The target was an AraC-like DNA-binding protein from Weeksellaceae, possibly a single domain of it, with this sequence: MQKDLDAEYFNKIPGLKPNYVKNILGQLEKFEEENKYTDSQLSIKLLSENFGTNYVYLSKLINEYKGKNFNVYINDLRLEYAVELLKNKRYLNVDIKDLSALAGFSTPYNFSSNFVRKYKIKPSYFIKLLKEKA

The starting design was an 89-residue minibinder: MLSAEEAADLLERLARGGARVPKEDYDRIFDALASVSPEERRFFISFFRNPNSSIEFDEETDTYSPFDDGREEASLILEHFARVFRAAA

Backbone model:
């Protein structure tokens, strides 16, 4: 039973053995837990090398199991991290430039455009609303 | 209808920074997918027709190009598919 469920869940990518997929997904889970997506120099090529795989396989895995391309996957994690920081009142007065850098975005523009894509409002407006509730 | 080799050439051009591909050529790449394995076809469609696609369309020029955000992955995967199409030729 458990072996059959693992084979089904981890066998969605032809040519990749279930245990290989399970290992890479486990490394991805640890990557998320350790907030390593906040590294501004992160690239799919470097991450795949660190995981002991290649960028095509990693791209396929992220596409299949996260439903997103790598850039969206990483930027969504970075945005969630930034929102989590804003739960601490100390960060409500931090400039958008510094908040975006803490989350790992290369530019404040990239941060703001992704924030609007995901949350449908500007980060400045979101922070304003949080300050009004405080 | 594009040959697999022509599709590969367009994908390599799209992978290079600053290059733009006309809409009619880009759309015809999808016709050439019949020459690749079902698994690679599914990945291509999932990667490039995703609502959060890495490829932008410019209405003023009727051309496609990778977004600057996510360009590294897009370029690498476009090059991968260029190789897939050449192998199918």
């Amino acid at each position: 039973m458990q072996k059959d469920l693992d084979a089904e869940y981890f066998n969605k990518i032809p040519g990749l053995k279930p245990n290989y997929v399970k290992n890479i997904l486990g490394q991805l889970e640890k990557f998320e837990e350790e907030n390593k997506y906040t590294d501004s120099q992160l690239s799919i090529k470097l991450l795949s090398e660190n995981f002991g795989t290649n960028y095509v396989y990693l791209s396929k895995l992220i596409n299949e199991y996260k439903g997103k391309n790598f850039n969206v996957y990483i930027n969504d994690l970075r945005l969630e991290y930034a929102v989590e920081l804003l739960k601490n009142k100390r960060y409500l007065n931090v400039d958008i430039k510094d908040l975006s850098a803490l989350a790992g975005f290369s530019t404040p523009y990239n941060f703001s455009s992704n924030f609007v894509r995901k949350y449908k409002i500007k980060p400045s407006y979101f922070i304003k609303l949080l300050k009004e509730k405080a | 209808m594009l040959s697999a080799e022509e599709a590969a050439d367009l994908l390599e051009r799209l992978a290079r920074g600053g290059a733009r591909v006309p809409k009619e050529d880009y759309d015809r790449i999808f016709d050439a997918l019949a020459s690749v394995s079902p698994e690679e076809r599914r990945f291509f469609i999932s990667f490039f027709r995703n609502p959060n696609s890495s490829i932008e369309f410019d209405e003023e020029t009727d051309t496609y190009s990778p977004f600057d955000d996510g360009r590294e992955e897009a370029s690498l995967i476009l090059e991968h598919f260029a190789r897939v199409f050449r192998a199918a030729a």

The site on the target combined a helical surface, including Y55, V56, S59, K60 and N63, with the G67–N69 loop and the helix beginning at F70. The binder met it mainly through its third and fourth helices. All structures and binding effects described here came from computational prediction, and none from laboratory measurement.

With F47K/E73K/L76N, the binder was predicted to bind far less tightly than the start. Binder F47 had rested against target N69, E73 had hydrogen-bonded to target S59 and the F70 backbone, and L76 had lain against target Y55. The candidate could not be placed reliably on the target, and the loss could not be assigned to any one mutation.

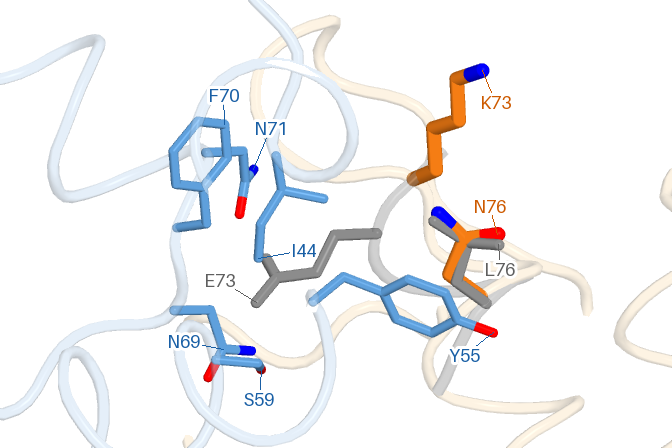
E73K and L76N overlaid on the earlier pose, with old side chains gray, new ones orange, and target residues including Y55, S59 and F70 blue. In every panel, a dashed line is a polar contact in that particular model; a bond that most other predictions lack is treated as absent in the text.

Predicted affinity after A74V improved, and this candidate became the running best. Neither side chain made steady target contact from its place in helix 4. Elsewhere, binder N50, E73 and R83 gained hydrogen bonds to the target's G67 backbone, N71 backbone and Y55, respectively, while binder S54 and E72 lost contacts. The larger valine may have adjusted how the helices sat.

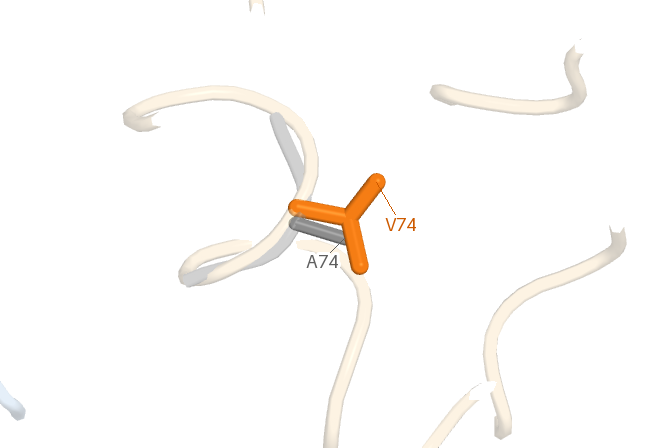
A74V, with no target residue close enough to draw.

After S53A, the modelled affinity was lower. The binder's loop serine had leaned on target N69, which alanine only grazed, and binder D69 lost its hydrogen bond to target N71. The hydroxyl may have helped organize the loop, and new contacts around target I44 evidently did not compensate.

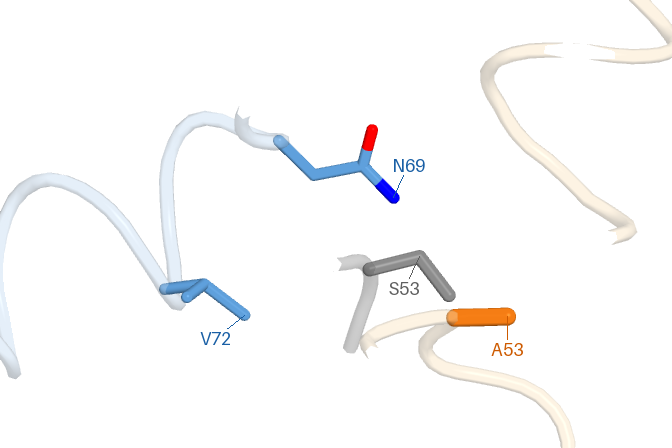
S53A beside target N69 and V72.

Relative to the running best, F47P sharply reduced predicted binding. In helix 3, the phenylalanine had contacted target N69 and hydrogen-bonded to it through the backbone, whereas the candidate had no dependable bound arrangement. Proline both removed the aromatic ring and probably distorted the helix.

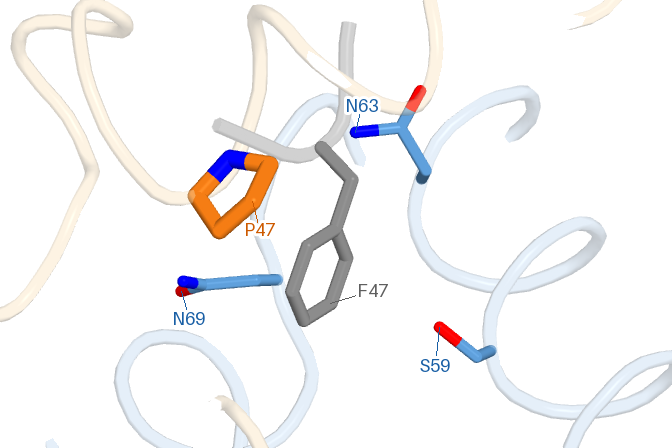
F47P with target S59, N63 and N69.

The S3T/F67R/I77M candidate's engagement with the target was predicted to remain about steady, and it was not carried forward. Binder position 3 stayed out of contact. In a loop, R67 gained a hydrogen bond to target S113 but replaced phenylalanine's packing against target R117 with a nearby like charge. In helix 4, M77 reached target Y55 and S59, where isoleucine had only brushed S59. Gains and costs may have cancelled.

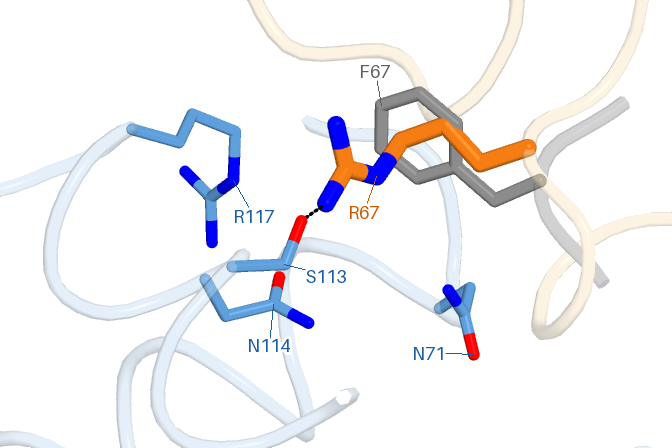
F67R near target S113, N114 and R117.

With E39P, the binder was expected to bind less tightly. Both residues lay against target P14, and binder E73 even gained contacts, so the contacts did not explain the decline. Strain from a proline in helix 3 was one possibility.

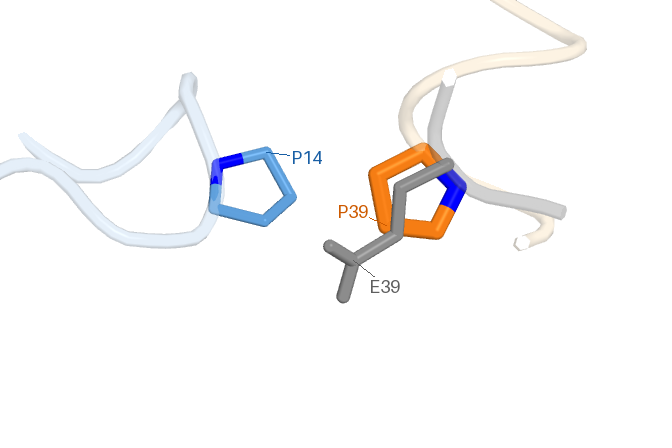
E39P beside target P14.

Computed affinity after E40D was reduced. The helix 3 glutamate had formed a salt bridge with target K60, while aspartate made no lasting target contact. It kept the charge but, being one methylene shorter, probably lacked the reach.

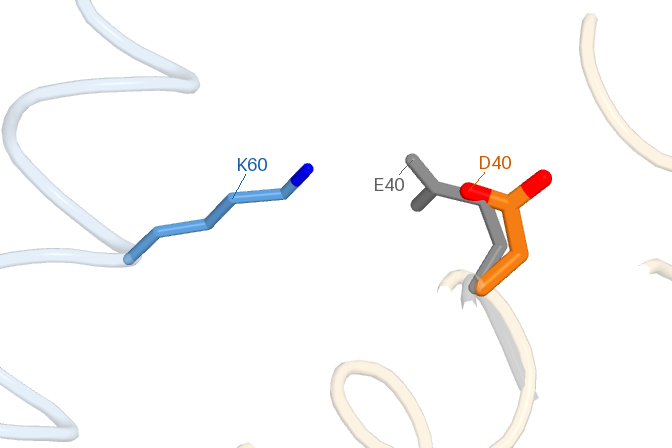
E40D and target K60.

After P51A, the predicted affinity was higher, and the mutation joined A74V in the running best. Neither residue touched the target consistently, though binder I77 gained packing against target Y55 and binder D69 lost a hydrogen bond to target N71. Alanine may have let the end of helix 3 take a more favorable shape.

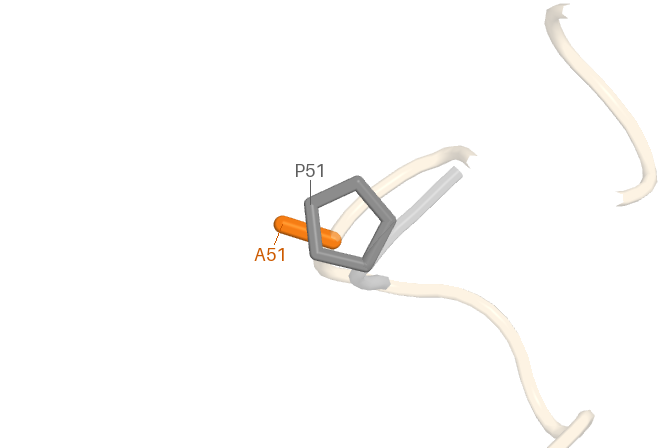
P51A, with no target residue within drawing range.

L76W reduced modelled binding relative to the running best. The helix 4 leucine had lain against target K45 and Y55, with a backbone hydrogen bond to Y55. Tryptophan kept all of this and also reached target I44, so lost contacts were no explanation. Its bulky ring may have fitted less comfortably.

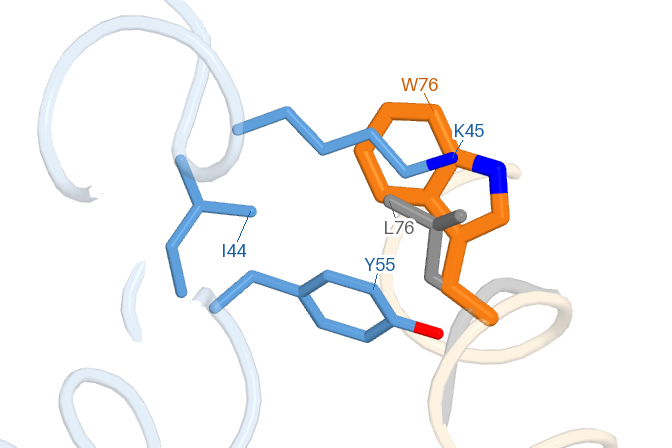
L76W among target I44, K45 and Y55.

The Y26F/F47Y/N52F candidate's engagement was predicted to intensify, and all three mutations entered the running best. Binder position 26 had no stable target contact before or after. Y47 still rested on target N69, without the earlier backbone hydrogen bond, and F52 gave up asparagine's contacts with target K68 and N69. Meanwhile, binder N50, A51 and S53 settled against target G67, N69 and R117, respectively. This repacking may have outweighed the losses, but no mutation could be credited alone.

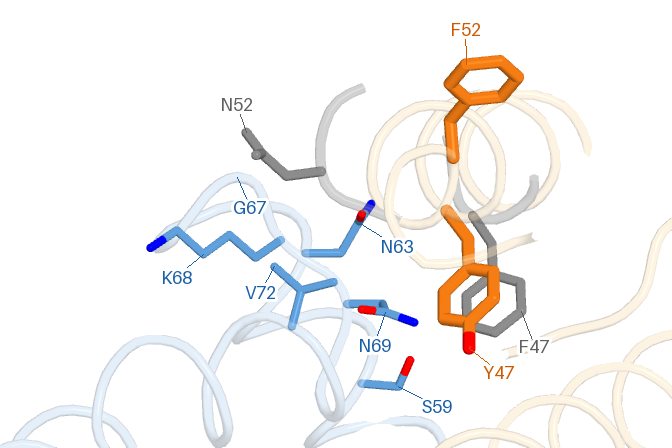
F47Y and N52F near target N63, G67, K68 and N69.

With Y47P, the binder was computed to bind far less tightly. Tyrosine had packed against target N69, and with proline no trustworthy complex emerged, as with F47P. Since the running best already lacked the backbone hydrogen bond here, the missing ring or a disrupted helix seemed the likelier cause.

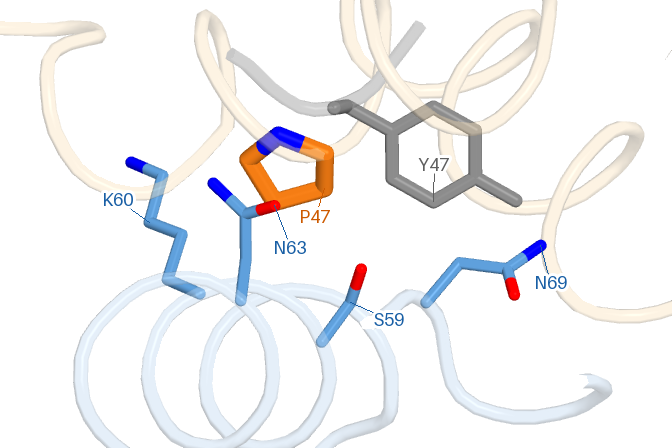
Y47P overlaid on the earlier pose, with target S59, K60, N63 and N69.

Expected affinity after I77T was reduced. The binder's isoleucine had made only glancing contact with target S59, and threonine held no contact at all. A smaller, more polar residue may have weakened local hydrophobic packing, consistent with methionine having been tolerated here in a combination.

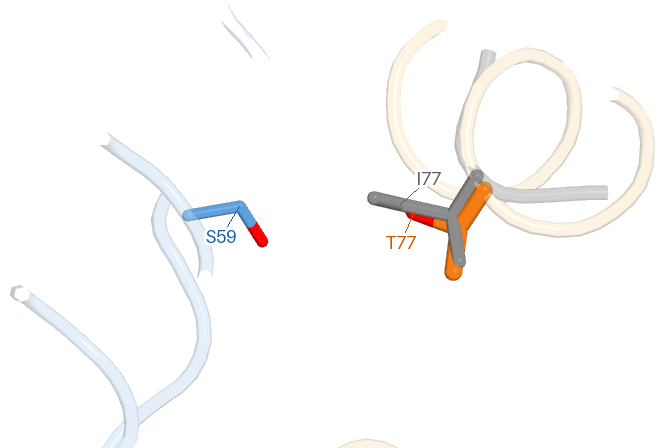
I77T beside target S59.

After E73K, the predicted affinity was far lower. From helix 4, the glutamate had nestled against target N69 and F70 and hydrogen-bonded to the backbone of target F70 and N71. The lysine candidate could not be positioned with confidence. Backbone NH groups at the start of a helix suit a carboxylate, and a positively charged amine presumably could not substitute.

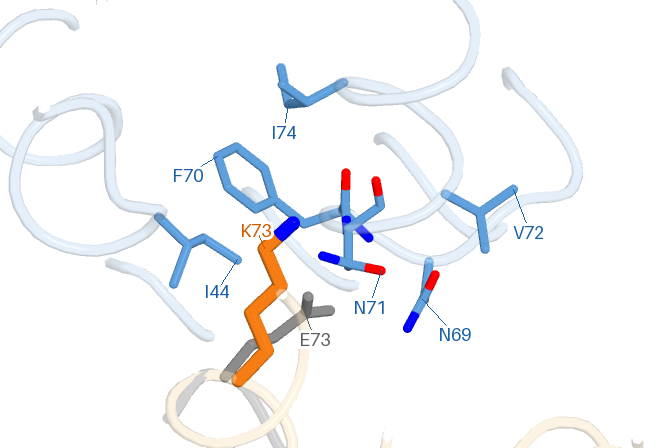
E73K overlaid on the earlier pose, near target N69, F70 and N71.

Relative to the running best, E40F/S54E/E73I greatly reduced computed binding, leaving the bound orientation uncertain. Hydrophobic side chains replaced both the binder's salt-bridge partner for target K60 and its acceptor for the target F70 and N71 backbone. Binder S54 had only skimmed target N69, N71, V72 and R117. Losing the two glutamates was a plausible cause, though the effects were not separated.

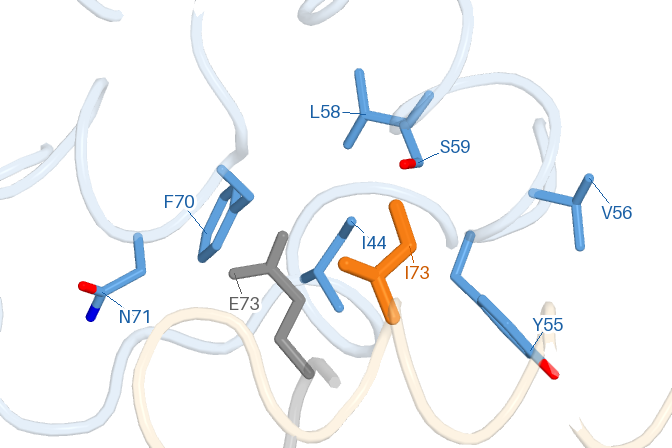
E73I overlaid on the earlier pose, near target I44, S59, F70 and N71.

The F43Q/N50Q/R83I candidate's engagement was predicted to fade severely. Binder F43 had covered target S59 and K60, N50 had hydrogen-bonded to the side chain and backbone of target N63, and R83 had hydrogen-bonded to target Y55. No convincing placement remained. The mutations removed a ring, lengthened an amide and took away a hydrogen-bond donor, any of which could have mattered.

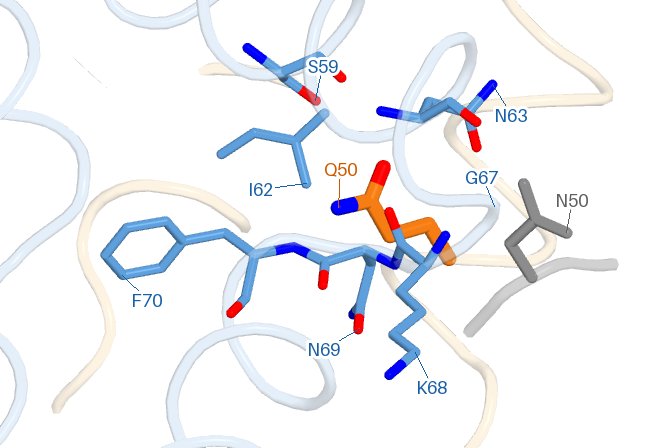
N50Q overlaid on the earlier pose, near target N63, G67 and K68.

With E73T, the binder was modelled as binding far less tightly. Threonine touched target I44 and F70 but made neither of glutamate's hydrogen bonds to the target backbone, probably because it was too short and uncharged. Binder N50 also lost contacts with target N63, G67 and K68, suggesting that E73 helped seat the neighboring helix too.

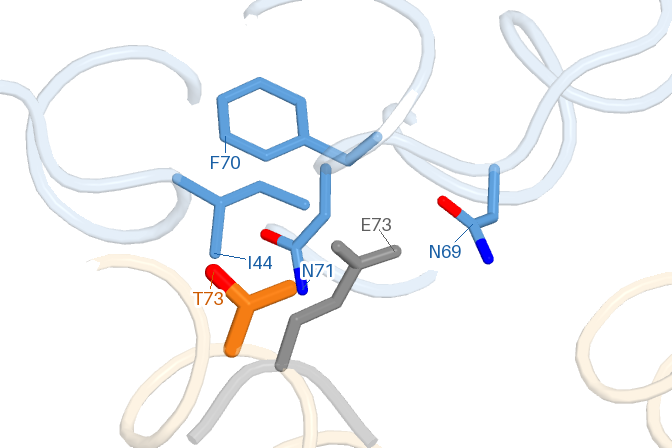
E73T with target I44, N69, F70 and N71.

The best design overall carried Y26F/F47Y/P51A/N52F/A74V and was predicted to bind far better than the start, with a confidently modelled interface. Its sequence was: MLSAEEAADLLERLARGGARVPKEDFDRIFDALASVSPEERRFFISYFRNAFSSIEFDEETDTYSPFDDGREEVSLILEHFARVFRAAA

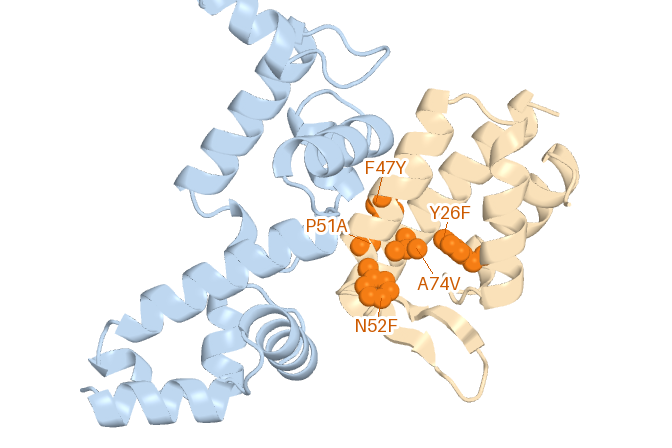
The final complex, with the target pale blue, the binder pale orange, and side chains that differ from the start as orange spheres.

The predictions most clearly favored a glutamate at binder position 73, facing the target's F70 and N71 backbone, and an aromatic residue at 47 against target N69. They also preferred glutamate's reach at 40 for target K60, serine over alanine at 53, leucine over tryptophan at 76 beside target Y55, and a hydrophobic side chain at 77. Binder F43, N50 and R83 appeared worth keeping, although they were tested only together. Valine at 74 and alanine at 51 improved predicted binding without steady target contacts of their own when introduced. The predictions disfavored proline in helix 3, shortening the glutamate at 40 or 73, and reversing the charge at 73.